# Tuning a minibinder against a glutaredoxin

The target is a glutaredoxin from *Desulforhopalus singaporensis*: MAGSYPQIKLYAVSTCSHCRALMEFLQQNRLPFEFVYVDELLGEERRDTIKKVKQVNKRCSFPTTVIGEAVVVGFKEDELKEVLGI

The starting design is a minibinder of 67 residues: PSEEKIKKIKEKVKRYVKEAFGEVIEELTRRVIEKAIEKYKESEDDDVMVIQEFKGDLFLFYIDLNQ

Predicted starting complex, target first:
Amino acid sequence: MAGSYPQIKLYAVSTCSHCRALMEFLQQNRLPFEFVYVDELLGEERRDTIKKVKQVNKRCSFPTTVIGEAVVVGFKEDELKEVLGI
Amino acid sequence: PSEEKIKKIKEKVKRYVKEAFGEVIEELTRRVIEKAIEKYKESEDDDVMVIQEFKGDLFLFYIDLNQ
Repeated sequence: MAGSYPQIKLYAVSTCSHCRALMEFLQQNRLPFEFVYVDELLGEERRDTIKKVKQVNKRCSFPTTVIGEAVVVGFKEDELKEVLGI
Repeated sequence: PSEEKIKKIKEKVKRYVKEAFGEVIEELTRRVIEKAIEKYKESEDDDVMVIQEFKGDLFLFYIDLNQ
């Protein structure tokens, strides 16, 4: 229980309303997460991050949320709740 | 703007769409190509990033013109 919960990484685009809604969902449920605005990255970091997104979501669409070993593509509240156990 | 790089944009966008969706989707491909060429002409950068909505989702196309 203590110290064992899935890491949440959100790949987002800064102008994306569904991305903001997903962040608000996570915040309202008090779930810690990391996020990145891929469109605000530059150079090698942007290229590497896009490659990471494509590795888990071949269509490279946003938002893409990695939760431990699971991936949720899009803001799918029911799927997020199921994966997160909430 | 280089005709070689414009041709490369067209080829890479078609490839990316086919790889991602299993087929060439003409509407998406056309819109992304148009935006990518416009961005290439404006920036003179060696890469182009296009964000395109399709069927309610946002997709990012990253085209490295030095590859």

The site combines target loops around V13, C16 and K58 to F62 with helical residues including V38, D39, R46, R47 and I50. The binder's second strand makes backbone hydrogen bonds from L58 to target F62 and from L60 to target C60. Its first strand adds D47, M49 and I51, while A20 and F21 in its first helix rest against target R59.

All structures and effects here come from a structure prediction model, so real binding may differ.

## E to A at position 19

Predicted affinity falls with E to A at position 19, in the binder's first helix. The glutamate only grazes target K58, as does the alanine, and elsewhere binder Y62 loses its hydrogen bond to target R47. Removing a negative charge near a lysine may cost some attraction, but such a faint contact explains little.

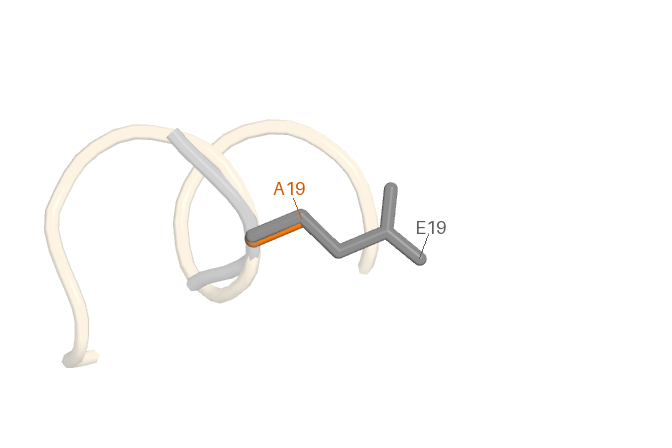
E to A at position 19, with the old side chain gray and the new one orange; target residues, blue in close-ups, are too distant to be drawn here. Throughout, dashed lines are the polar contacts of just the one model drawn; some don't hold up in repeat predictions, and the text doesn't count them.

## D to E at position 47

The candidate with D to E at position 47 ranks about the same and is not kept. Either acid forms a salt bridge from the first strand to target R47, so the extra methylene brings no new partner. Meanwhile, binder L60 loses touch with target V38, and binder Y62 gives up its hydrogen bond to target R47.

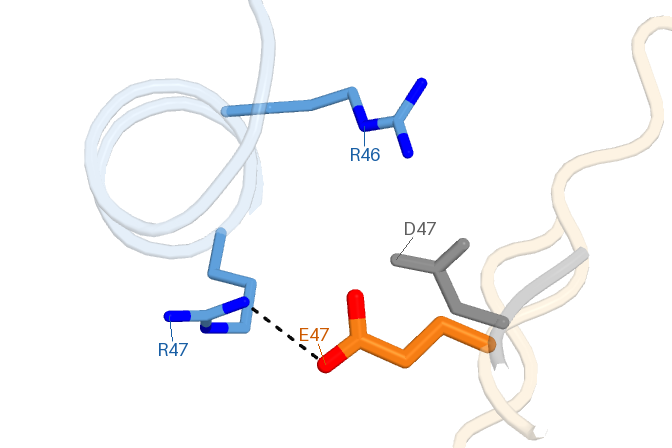
D to E at position 47, beside target R46 and R47.

## D to W at position 47, L to I at position 60

Combining D to W at position 47 with L to I at position 60 has a strongly negative predicted effect. The model cannot place this binder reliably, so its contacts are unknown.

Tryptophan cannot reproduce the salt bridge to target R47. Isoleucine branches closer to the backbone than leucine and may fit poorly where binder L60 nestles against target V38, I50 and F62. Either replacement, or both, could be responsible.

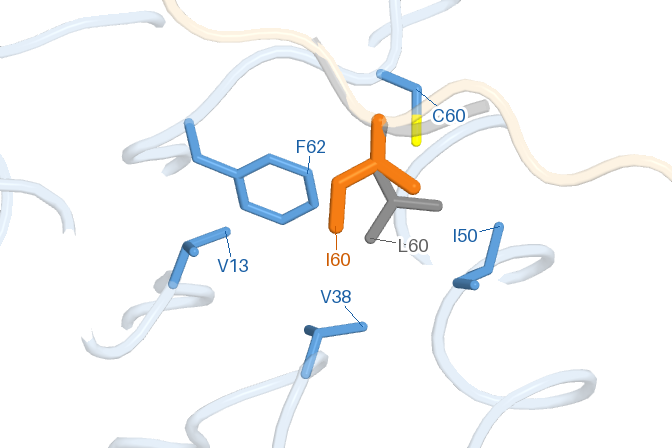
L to I at position 60, among target V13, V38, I50, C60 and F62.

## Y to Q at position 62

With Y to Q at position 62, on the second strand, predicted affinity holds roughly steady. Tyrosine lies against target R47 and I50 and hydrogen bonds to that arginine. Glutamine keeps the I50 contact and bonds to target R46 instead, while binder I51 loses contact with target V13. It looks like an even trade, and the starting design stays.

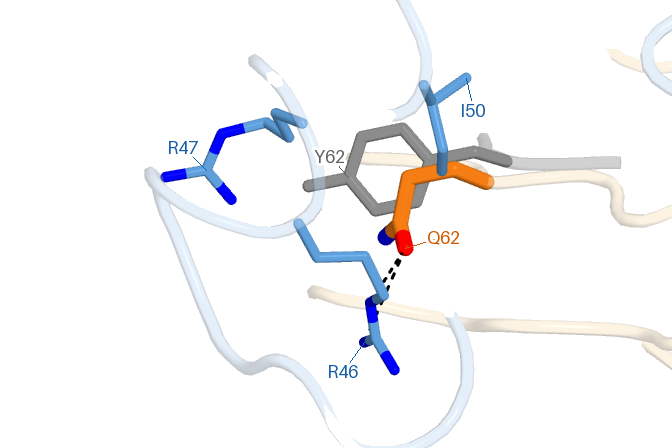
Y to Q at position 62, with target R46, R47 and I50.

## F to Y at position 21, M to V at position 49

A candidate carrying F to Y at position 21 and M to V at position 49 is expected to be a weaker binder. In the helix, phenylalanine leans on target R59, whereas tyrosine finds no lasting partner. On the first strand, methionine spans target D39 and R46, but the shorter valine reaches only R46. Both losses could matter, and their effects cannot be separated.

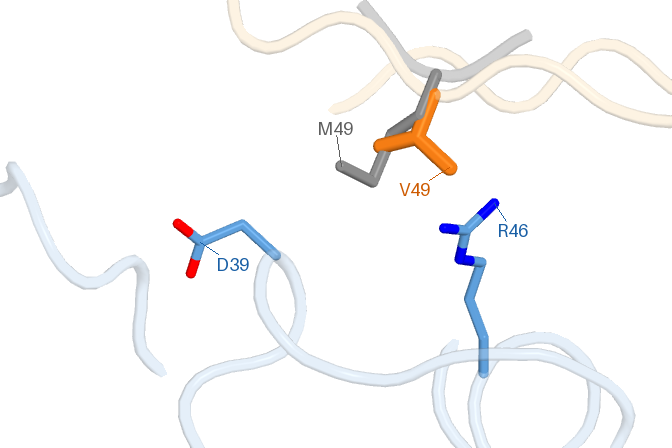
M to V at position 49, near target D39 and R46.

## I to Y at position 51

I to Y at position 51 ranks worse. The isoleucine, on the first strand, touches target V13 and D39, but the tyrosine candidate has no dependable modelled arrangement. A long aromatic side chain may be too large for a space that suits a compact one.

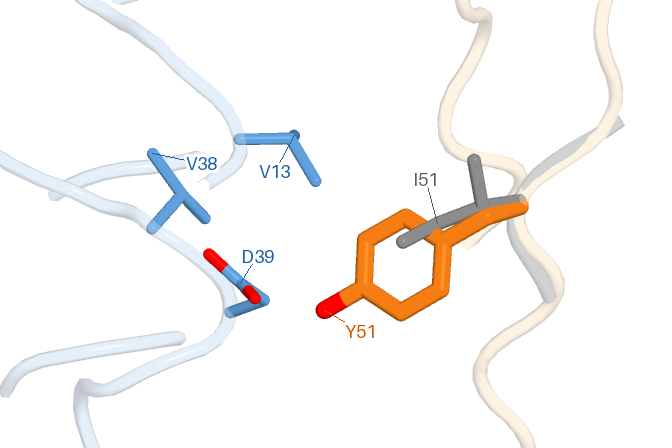
I to Y at position 51, with target V13, V38 and D39.

## M to F at position 49

Predicted affinity falls sharply with M to F at position 49, and the binder's placement becomes uncertain. Methionine is slender and flexible, which probably helps it lie along target D39 and R46. Phenylalanine is also hydrophobic, but its rigid ring may be unable to follow that surface.

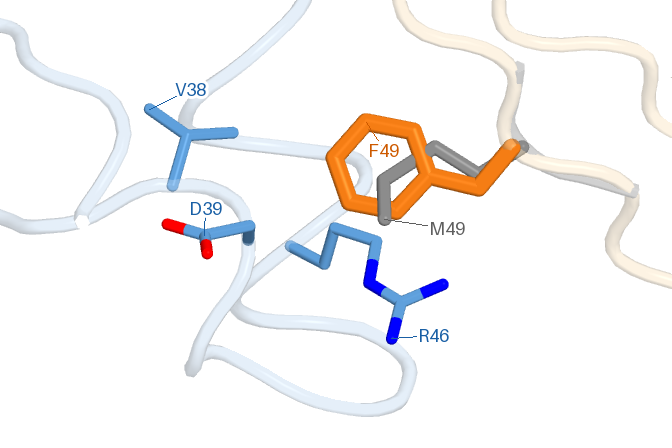
M to F at position 49, with target V38, D39 and R46.

## F to H at position 59

F to H at position 59 has a roughly neutral predicted effect and is set aside. Both rings lie against target R59 and S61, and histidine adds a hydrogen bond to the backbone of that arginine. Elsewhere, binder Y62 gains contact with target R46 but loses its hydrogen bond to target R47, so the changes may cancel.

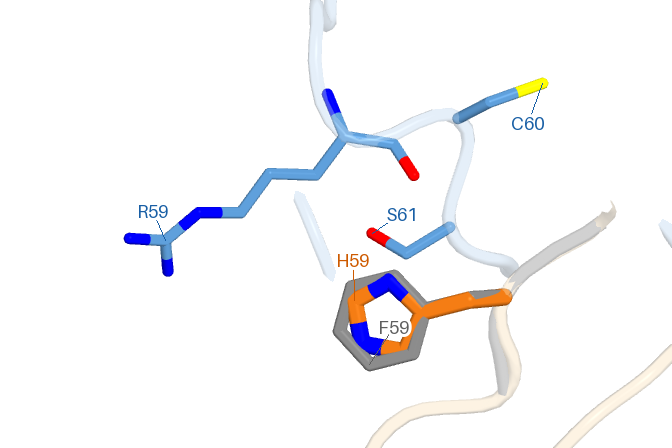
F to H at position 59, with target R59, C60 and S61.

## A to L at position 20, L to I at position 60

Together, A to L at position 20 and L to I at position 60 rank far worse, leaving no trustworthy complex to inspect. Binder A20 sits against target R59 and hydrogen bonds to it through the backbone, a close approach that leucine could obstruct.

Isoleucine at 60 now appears in two large setbacks. That casts suspicion on it, though neither candidate tests it alone.

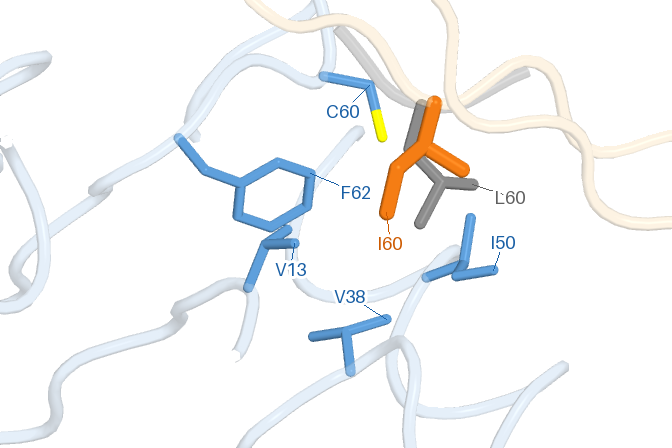
L to I at position 60, with target V13, V38, I50, C60 and F62 around it.

## L to Q at position 58, Y to G at position 62

With L to Q at position 58 and Y to G at position 62, predicted affinity falls. Glutamine preserves leucine's contact with target C16 and its backbone hydrogen bond to target F62. Glycine, lacking a side chain, gives up tyrosine's hold on target R47 and I50 and may also loosen the strand. The visible losses are at binder position 62, but either replacement could contribute.

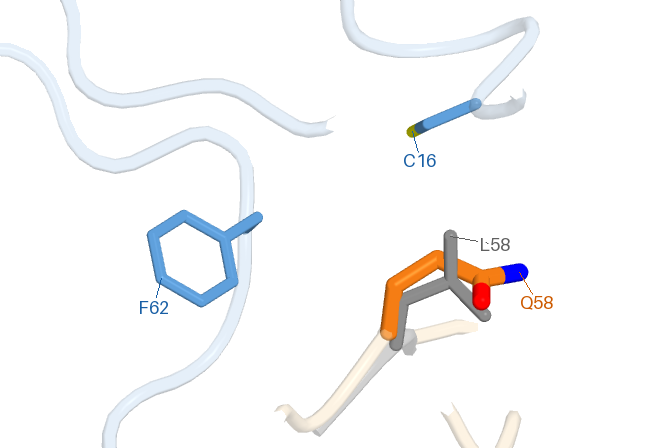
L to Q at position 58, beside target C16 and F62.

## Y to L at position 62

Y to L at position 62 ranks better and becomes the best design so far. Leucine cannot make tyrosine's hydrogen bond to target R47, but it still touches target R47 and I50 and adds R46. Its nonpolar side chain may fit more comfortably between the isoleucine and the hydrocarbon stems of the arginines. The gain comes even though binder I51 loses contact with target V13, and binder L60 with target V38.

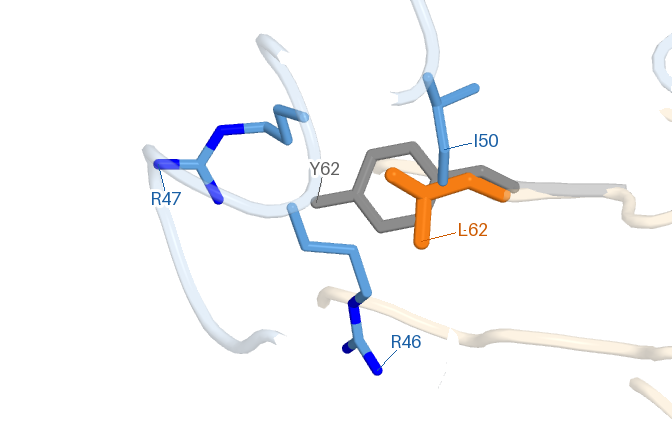
Y to L at position 62, with target R46, R47 and I50.

## F to R at position 59

Adding F to R at position 59 to the L62 design has a negative predicted effect. Phenylalanine touches target R59 and S61, while the new arginine keeps only S61. Repulsion is a plausible reason, since the replacement puts a positive charge beside the target's own arginine.

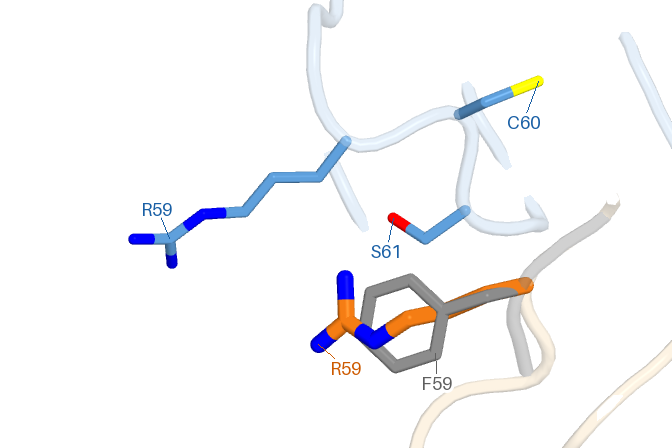
F to R at position 59, near target R59, C60 and S61.

## D to E at position 47, alongside L62

D to E at position 47 returns, and this time predicted affinity rises, so E47 joins L62 in the best design so far. In this background, aspartate already forms salt bridges to both target R46 and R47. Glutamate keeps them and also lies against R47, probably thanks to its longer reach.

The same replacement is neutral with tyrosine at binder position 62. Positions 47 and 62 face the same arginines, so the choice at one may shape what fits at the other.

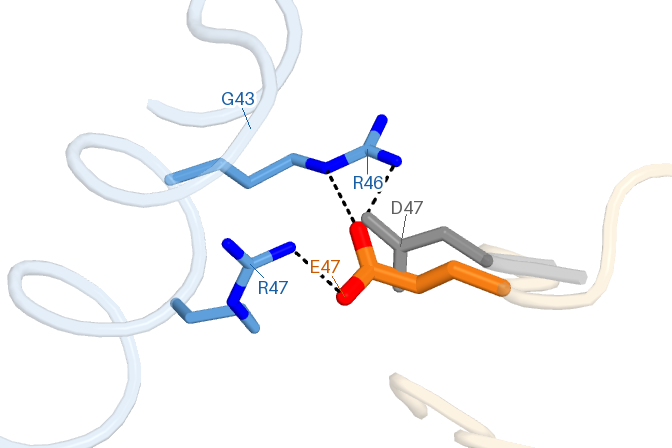
D to E at position 47, with target G43, R46 and R47.

## E to L at position 47

The candidate with E to L at position 47 is expected to be a much weaker binder. The model finds no convincing placement for it. Uncharged leucine cannot form glutamate's salt bridges to target R46 and R47, which suggests that the negative charge here helps anchor the binder.

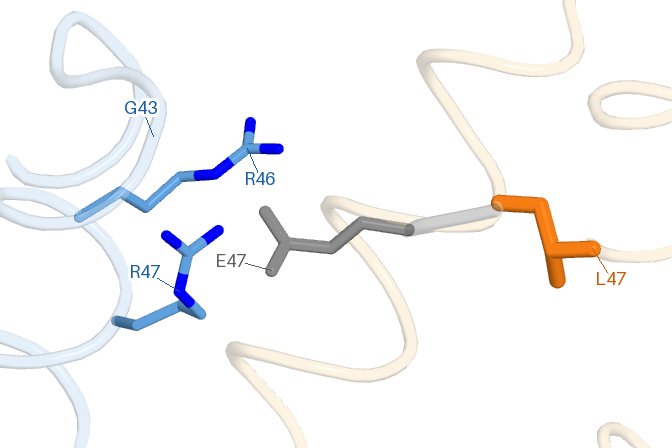
E to L at position 47, laid onto the earlier design's pose, with target G43, R46 and R47.

## L to P at position 58, F to H at position 59

Pairing L to P at position 58 with F to H at position 59 has a positive predicted effect, and both are carried forward. Leucine touches target V13 and C16 in this background, while proline touches target C16 and F62. The backbone hydrogen bond to F62 survives, as proline can still accept one through its carbonyl, and its ring may steady the strand.

Histidine keeps phenylalanine's contacts with target R59 and S61. Elsewhere, binder I51 picks up contact with target D39, and binder D57 gains a hydrogen bond to target H18. Histidine alone is neutral in the starting design, but the background has since changed, so the credit stays with the pair.

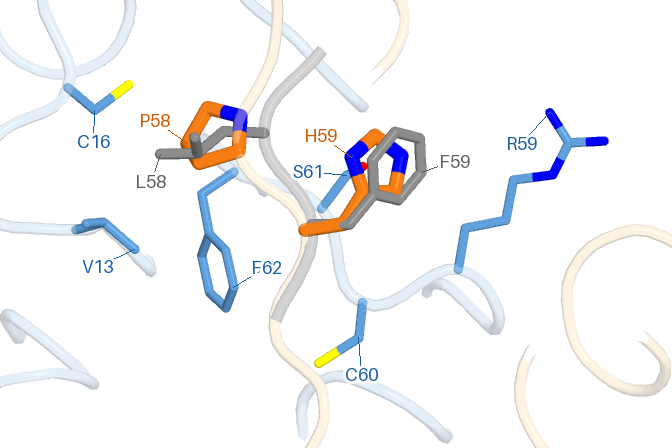
L to P at position 58 and F to H at position 59, among target V13, C16, R59, C60, S61 and F62.

## E to W at position 19

E to W at position 19 leaves predicted affinity about level with the best design so far, and the glutamate stays. Tryptophan settles against target K58, which glutamate only brushes. Binder Y16 also gains contact with target K54 and a hydrogen bond to the backbone of target K58. Why these extra contacts bring no benefit is unclear.

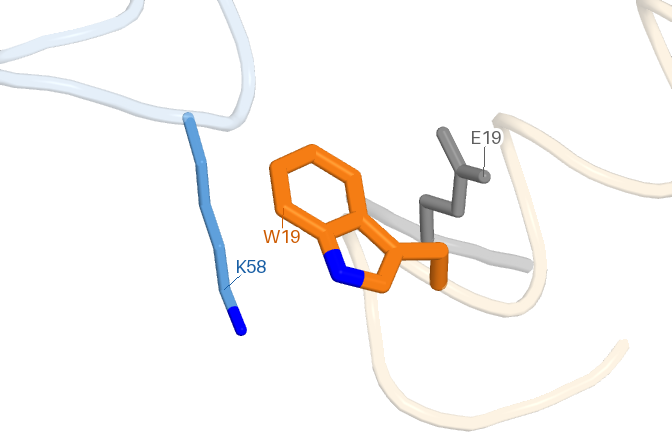
E to W at position 19, beside target K58.

## The final design

The best design overall is: PSEEKIKKIKEKVKRYVKEAFGEVIEELTRRVIEKAIEKYKESEDDEVMVIQEFKGDPHLFLIDLNQ

It carries D to E at position 47, L to P at position 58, F to H at position 59 and Y to L at position 62. It ranks far better than the starting design, and the model is confident in its interface.

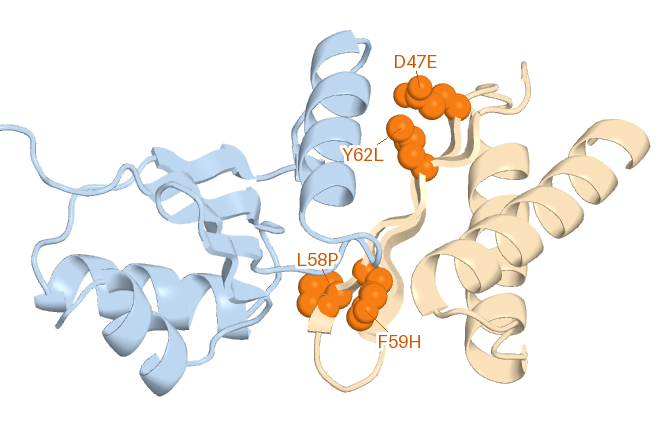
The final complex, with the target pale blue, the binder pale orange and the side chains that differ from the start as orange spheres.

## What this target wants from a binder

The predictions favor a strand that pairs with the backbone of target C60 and F62, through binder positions 60 and 58. Along it, they favor proline at 58 together with histidine at 59, leucine at 60 against target V38, I50 and F62, and leucine at 62 against target R47 and I50.

On the first strand, they favor an acid at 47 facing target R46 and R47, preferably glutamate once L62 is present, along with flexible methionine at 49 and compact isoleucine at 51. In the binder's helix, small A20 and aromatic F21 remain against target R59.

They disfavor leucine at 47, aromatic rings at 49 and 51, a positive charge at 59 and alanine at 19. Isoleucine at 60 and glycine at 62 also look risky, though both appear only alongside other replacements.